Interviewer: Which surface of the target does the binder cover?

Designer: The target is a DUF2513 domain-containing protein from a Gemmatimonadales bacterium. The binder, a nanobody, covers a helix near the start of the chain, another near its end, and the loop that follows.

Interviewer: The target sequence is: MKRDSILLARILKTIEAAPYDFSDTPLDLDLEGYSEDAIAYHVLLLHEAGMITASTHGISDDGRIRPRPIRLTWKGHEYLERTANGMSEEA

The starting nanobody is: DVQLQASGGGSVQAGGSLRLSCVASQNVQFFLNVGWYRQVPGSQRERVALITSSGIKYAGSVEGRFTISRDNAKNSIYLQMNNLKPEDSAVYYCRAQAIDGYWGQGTQVTVSS

The two are predicted to dock like this:
């Protein structure tokens, strides 16, 4: 499965826009044009990169472990703030 | 991949107006930021206007004269440029930032006194 720059950006924006109520309840992402497998893989990539925290516990309805995002990390926030200030970094 | 096509440049006298358009091959709301940059020969590209998740930002030299907007239904961003000055003469580029950054082709704006 290839890394998709647009999907990564959409995931980060969705997590940033979501309210946080200190429950650490994972978000359910439904991004038009992307499969559940593609979304889960890119959540895993963002988690590995240290951009987000994610739930890696539990089993999805199809019996597979699916990473689900919780929140942005400090690193994730700094990245988005740099892009919001017109600074850009290549991934 | 992502393609951006800028248009609307041209020649105008000082005090005039121009509207730049940039059409993206993807929905513009899917990017982390979208905006307009400009460059004069011998200088670095400078940010003119940016739409981000935290709001709209303008360069100080264009604030109050330029307005950036987007139309998600048309996959487009715009730059309305009013009260143009000779100092605004440059090649204008649209840019969209996902994780990767994407640039449009330049469109020349020339403001004569």
């Amino acid at each position: 499965m290839k890394r998709d720059s647009i999907l990564l950006a959409r995931i980060l924006k969705t997590i940033e826009a979501a309210p946080y109520d200190f429950s650490d309840t994972p978000l359910d992402l439904d991004l038009e044009g992307y499969s559940e497998d593609a979304i889960a893989y890119h959540v895993l990539l963002l988690h590995e990169a240290g951009m987000i925290t994610a739930s890696t516990h539990g089993i999805s309805d199809d019996g597979r472990i699916r990473p689900r995002p919780i929140r942005l990390t400090w690193k994730g926030h700094e990245y988005l703030e740099r892009t919001a200030n017109g600074m850009s970094e290549e991934a | 991949d992502v393609q951006l096509q800028a248009s609307g440049g041209g020649s105008v006298q000082a005090g005039g107006s121009l509207r730049l358009s940039c059409v993206a091959s993807q929905n513009v709301q899917f990017f982390l930021n979208v905006g307009w940059y400009r460059q004069v020969p011998g200088s670095q590209r400078e940010r003119v206007a940016l739409i981000t998740s935290s709001g709209i930002k303008y360069a100080g030299s264009v604030e109050g004269r330029f307005t950036i907007s987007r139309d998600n239904a048309k996959n487009s961003i715009y730059l309305q440029m009013n009260n143009l000055k000779p100092e605004d003469s440059a090649v204008y580029y649209c840019r969209a930032q996902a994780i990767d950054g994407y640039w449009g082709q330049g469109t020349q704006v020339t403001v004569s006194s």

How should I read the results?

Designer: All structures and binding effects here are computed predictions, not laboratory measurements. Numbering is sequential along each chain, with no antibody scheme. Each mutant carries one swap in the working design, the best so far, and is compared with it.

Interviewer: What does Y to Q at position 102, in CDR3, do?

Designer: It is predicted to impair binding severely. Y102 only grazes target S5, yet the mutant has no reliable placement on the target. The ring may support the loop's shape. The starting nanobody remains the working design.

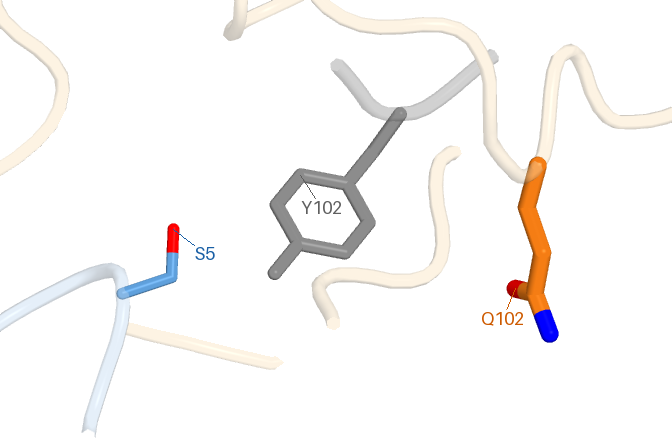
Y to Q at position 102 near target S5, overlaid on the earlier pose, with the old side chain gray, the new one orange and target residues blue. The close-ups each come from a single predicted structure, whose polar contacts are dashed; the discussion ignores those that don't recur across predictions.

Interviewer: And G to V at position 55, in CDR2?

Designer: That mutant is superior by the score and becomes the working design. Glycine makes no lasting contact, while valine brushes target A84. Binder I99 gains packing on target A9, though binder K57 loses its packing on target N85. Valine may help by stiffening the loop.

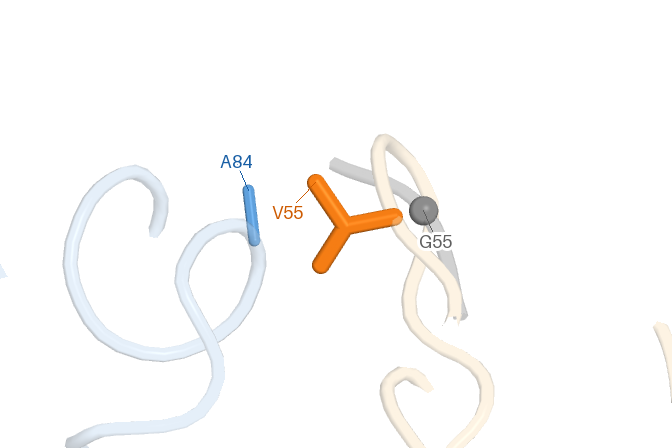
G to V at position 55 near target A84, with the old binder overlaid on the new pose.

Interviewer: What about V to W at position 55?

Designer: It is expected to reduce affinity, so valine stays. Tryptophan rests against target N85, but binder T52 and K57 lose hydrogen bonds to the backbone of target A84 and N85, and binder S54 leaves target A84. The large ring probably displaces its neighbours.

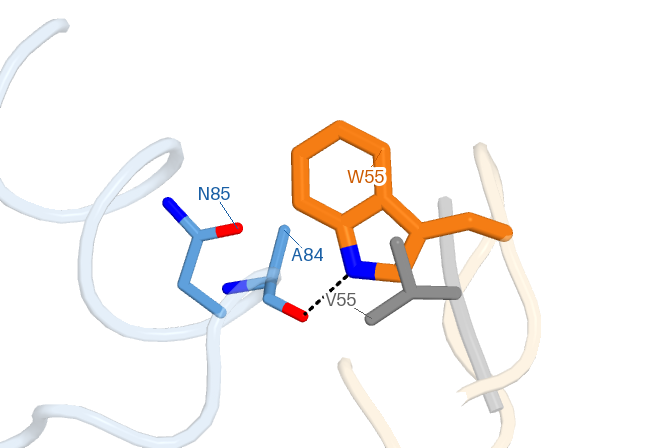
V to W at position 55, with target A84 and N85.

Interviewer: In CDR1, how does F to S at position 31 fare?

Designer: It is far inferior by the score and is dropped. F31 lies against target I6, and with serine no dependable pose emerges. A small polar group presumably cannot replace that hydrophobic contact.

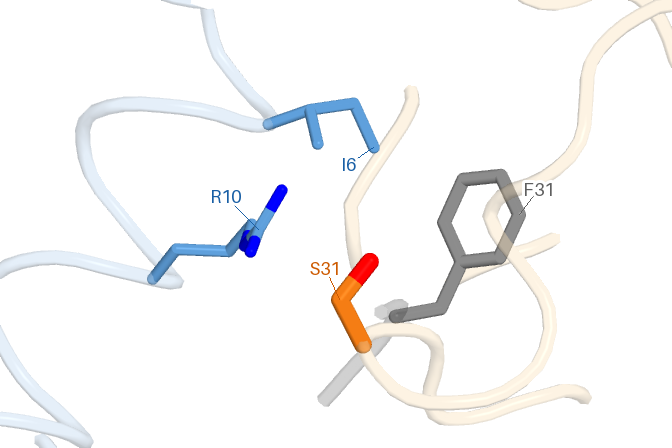
F to S at position 31, overlaid on the earlier pose, with target I6 and R10.

Interviewer: And R to N at position 95, at the base of CDR3?

Designer: A large loss of affinity is expected, so arginine stays. It only skims target E89, yet the mutant's placement becomes uncertain. So faint a contact doesn't explain the loss.

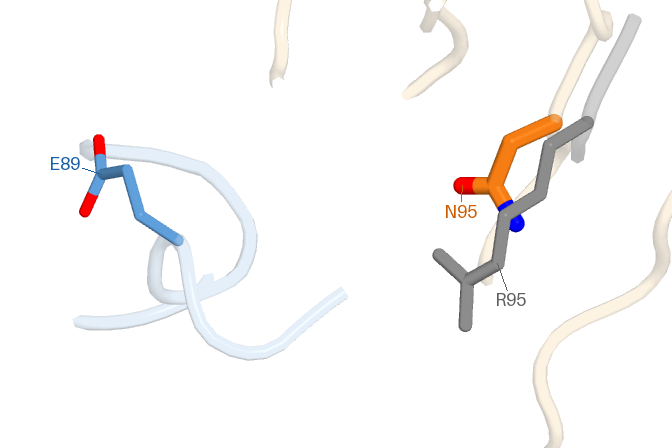
R to N at position 95, with target E89.

Interviewer: What comes of A to K at position 98, in CDR3?

Designer: The swap is predicted to impair binding greatly and is discarded. Alanine nestles against target S5 and I6, whereas lysine yields no trustworthy pose. A long, charged side chain probably cannot fit so close to the helix.

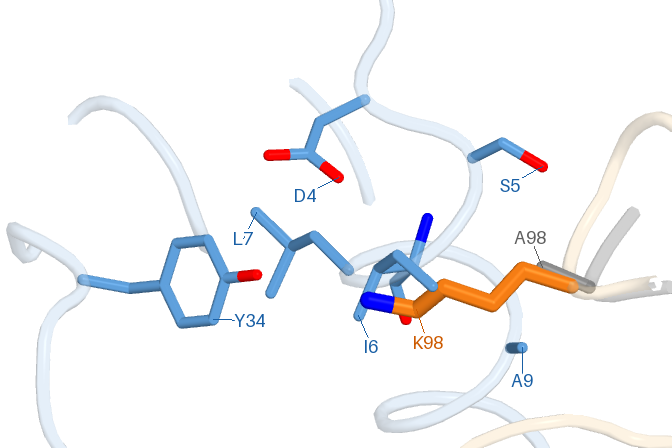
A to K at position 98, overlaid on the earlier pose, with target D4, S5, I6, L7, A9 and Y34.

Interviewer: How about T to S at position 52, in CDR2?

Designer: This is expected to enhance affinity, and it joins V55 in the working design. Serine keeps threonine's packing and backbone hydrogen bond at target A84 but gives up target T83. The backbones of binder Q29 and F31 gain hydrogen bonds to target K13, and binder F30 meets target I6. In exchange, binder S54, I99 and D100 lose contacts with target A84, A9 and R3, respectively. Removing a methyl group may let CDR1 settle better.

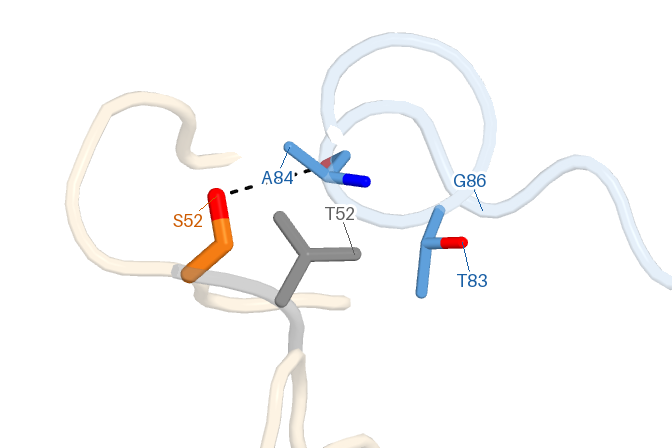
T to S at position 52, with target T83, A84 and G86.

Interviewer: And next door, S to D at position 53?

Designer: It is predicted to improve binding and is carried forward. Serine has no stable contact, whereas aspartate forms a salt bridge with target K13, and binder V55 now packs against target N85. Pairing with the lysine's positive charge is the likely benefit.

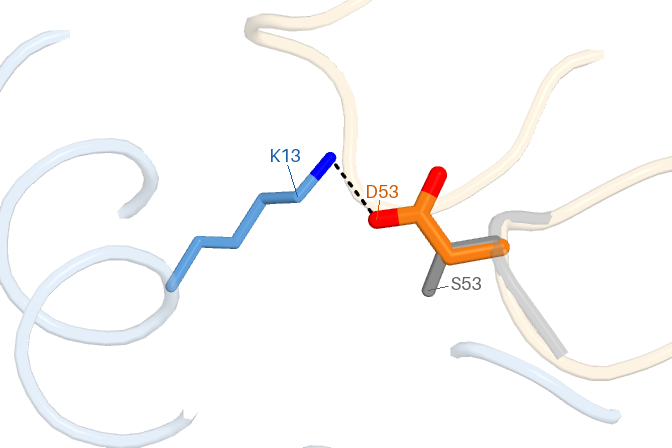
S to D at position 53, with target K13.

Interviewer: What does F to Y at position 30, in CDR1, do?

Designer: The two are about level by the score, so phenylalanine stays. Both rings lie against target I6 and R10, and the added hydroxyl appears to contribute little.

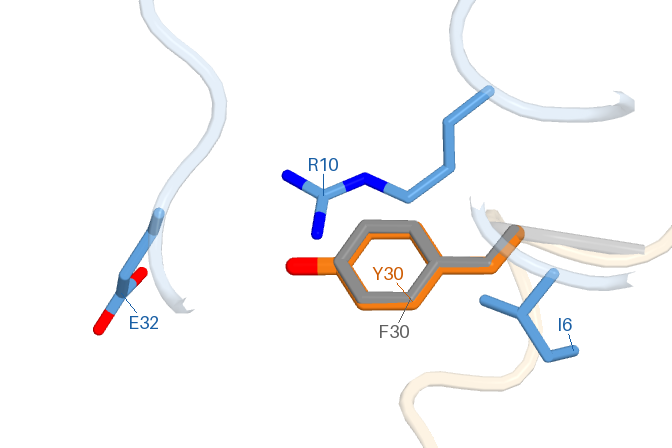
F to Y at position 30, with target I6, R10 and E32.

Interviewer: What about R to S at position 95?

Designer: That mutant is inferior by the score and is set aside. Arginine has no persistent target contact in the working design, and serine just brushes target M87. Binder Y37 gains a hydrogen bond to that residue's backbone, and binder R47 shifts its backbone partner from target G86 to N85. Binder S52 loses its hold on target A84, where binder L50 now packs. With asparagine also unfavorable, arginine may help organize this face of the nanobody.

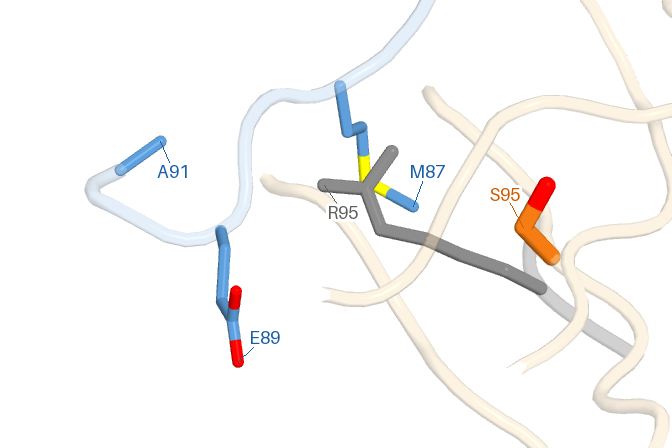
R to S at position 95, with target M87, E89 and A91.

Interviewer: And F to H at position 30?

Designer: Affinity is expected to stay much the same, and the working design is unchanged. Histidine keeps the packing on target R10 and adds a hydrogen bond to it, but leaves target I6, which binder Q26 picks up. The changes seem to balance.

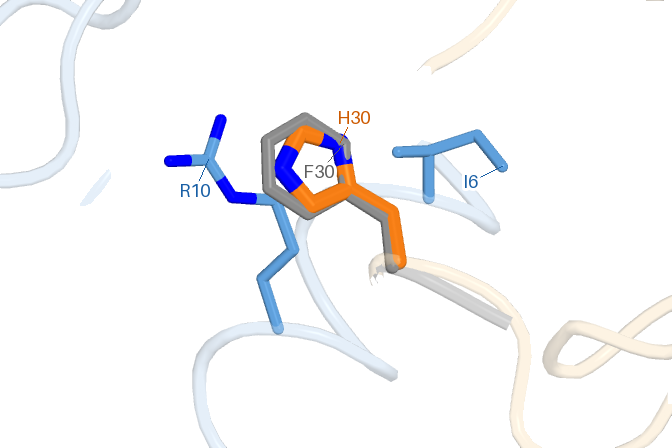
F to H at position 30, with target I6 and R10.

Interviewer: How does N to Y at position 33, in CDR1, turn out?

Designer: It is predicted to impair binding, so asparagine stays. Tyrosine packs against target T83 and G86 and hydrogen-bonds to target E89. However, asparagine's bond to the backbone of target T83 disappears, as does binder V55's contact with target N85. The compact backbone bond apparently matters more than the longer reach.

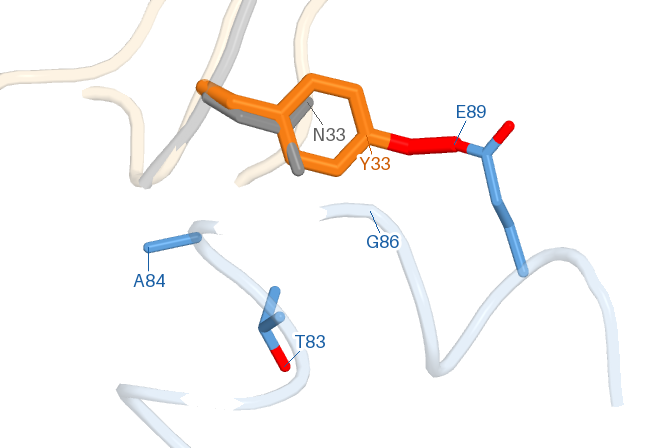
N to Y at position 33, with target T83, A84, G86 and E89.

Interviewer: What happens with A to P at position 98?

Designer: By the score it is far inferior, and alanine stays. Proline still sits against target S5 and I6, and binder Q26, I99 and D100 even gain contacts with target I6, A9 and R3, respectively. The contacts don't account for the result, though proline's ring may strain the loop.

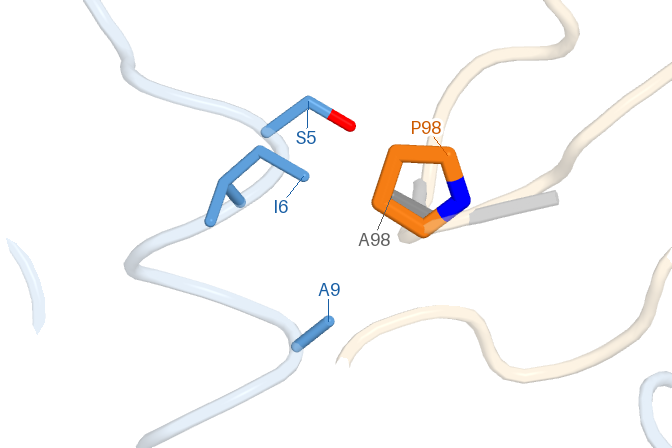
A to P at position 98, with target S5, I6 and A9.

Interviewer: And S to D at position 52?

Designer: It is expected to reduce affinity sharply and isn't kept. Serine's packing and hydrogen bond at target A84 dwindle to a glancing touch. Binder R47 and K57 lose bonds to the backbone of target G86 and N85, and binder V55 leaves target N85. Aspartate's charged side chain normally cannot donate a hydrogen bond, so a backbone carbonyl would suit it poorly.

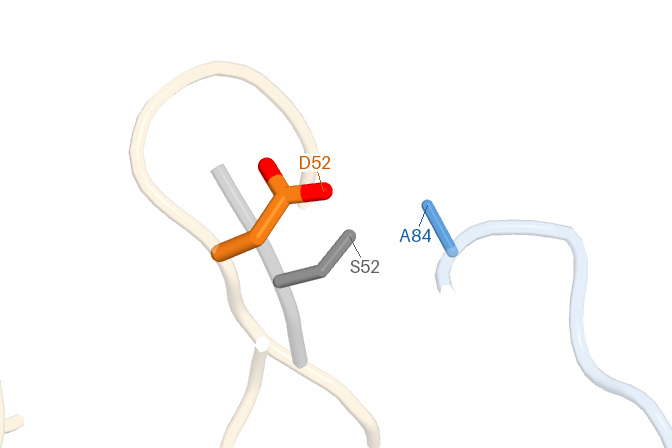
S to D at position 52, with target A84.

Interviewer: What about D to T at position 100, in CDR3?

Designer: Binding is predicted to be essentially unchanged, so aspartate stays. Both residues bond to target S5 through their own backbone, and threonine trades packing on that serine for another hydrogen bond. The charge seems dispensable.

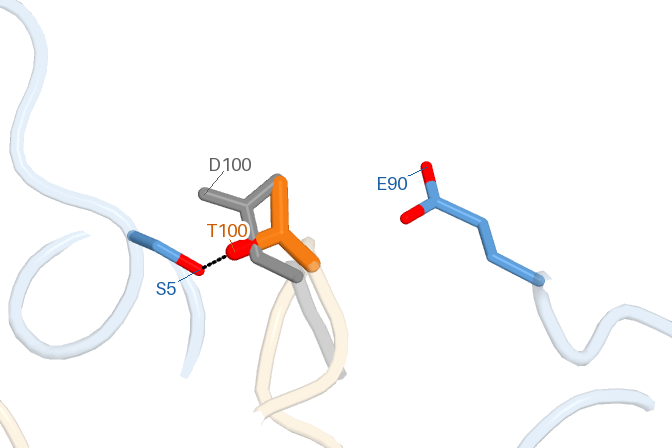
D to T at position 100, with target S5 and E90.

Interviewer: How does S to H at position 52 compare?

Designer: It is inferior by the score, and serine remains. Histidine packs against target A84 without serine's hydrogen bond, and the nanobody shifts. Binder Y37 and R47 gain bonds to the backbone of target M87 and N85, but CDR1 loses both backbone bonds to target K13, and binder F30 leaves target I6. The ring is probably too bulky.

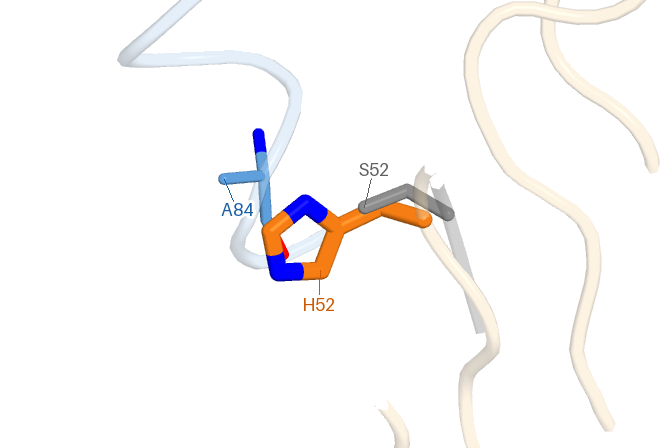
S to H at position 52, with target A84.

Interviewer: And V to T at position 55?

Designer: No real change in affinity is expected, so valine stays. Both pack against target N85. They share a compact, branched shape, which seems to matter more here than polarity.

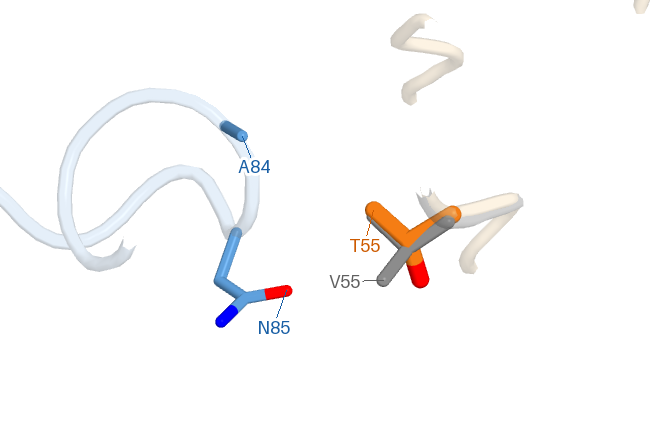
V to T at position 55, with target A84 and N85.

Interviewer: What does L to A at position 32, in CDR1, do?

Designer: The swap is predicted to impair binding heavily and is dropped. Leucine bridges both helices, touching target A9, K13, Y79, L80 and T83. Alanine reaches only T83, and binder F30 loses target I6. The shorter side chain probably leaves a cavity.

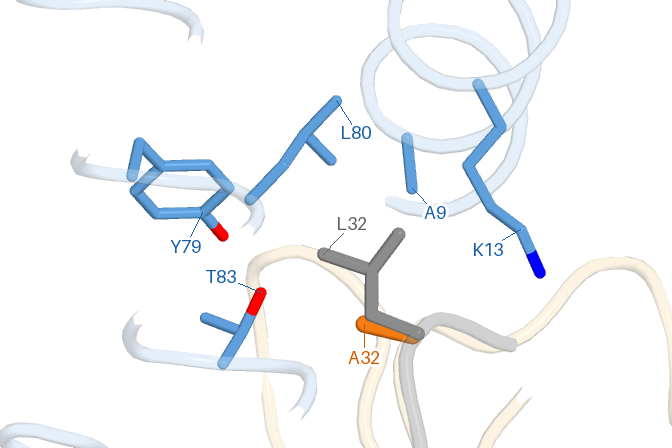
L to A at position 32, with target A9, K13, Y79, L80 and T83.

Interviewer: Which design is best overall?

Designer: The one with three CDR2 swaps: G to V at position 55, T to S at position 52 and S to D at position 53. It is far superior to the start by the score, and its interface is predicted with confidence.

Its sequence is: DVQLQASGGGSVQAGGSLRLSCVASQNVQFFLNVGWYRQVPGSQRERVALISDSVIKYAGSVEGRFTISRDNAKNSIYLQMNNLKPEDSAVYYCRAQAIDGYWGQGTQVTVSS

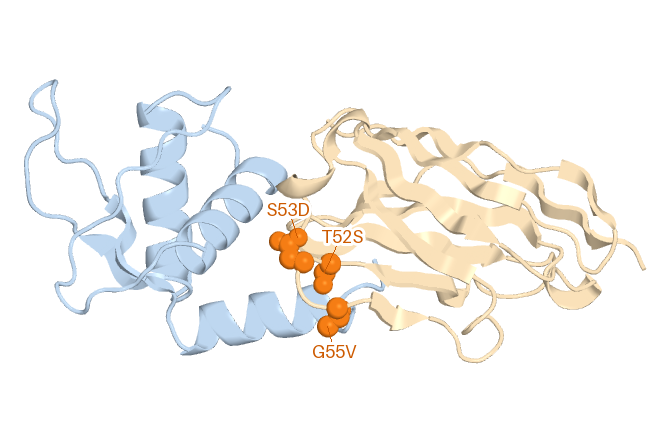
The final complex, with the target pale blue, the binder pale orange and the side chains that differ from the start as orange spheres.

Interviewer: So what does this target want from a binder?

Designer: The predictions favor hydrophobic cover for the helices: binder L32 between them, F31 on target I6, and a small A98 beside target S5 and I6. Binder I99, never varied, also packs against target S5, L8 and Y79.

Around that core, they favor compact polar residues at binder positions 33 and 52, bonding to the backbone of target T83 and A84, an aspartate at 53 facing target K13, and a small branched residue at 55 beside target N85. Binder position 30 tolerates several rings, and 100 accepts threonine.

They disfavor shrinking binder F31 or L32, large rings at 33, 52 or 55, aspartate at 52, and lysine or proline at 98. They also favor keeping binder R95 and Y102, even though neither makes much contact with the target.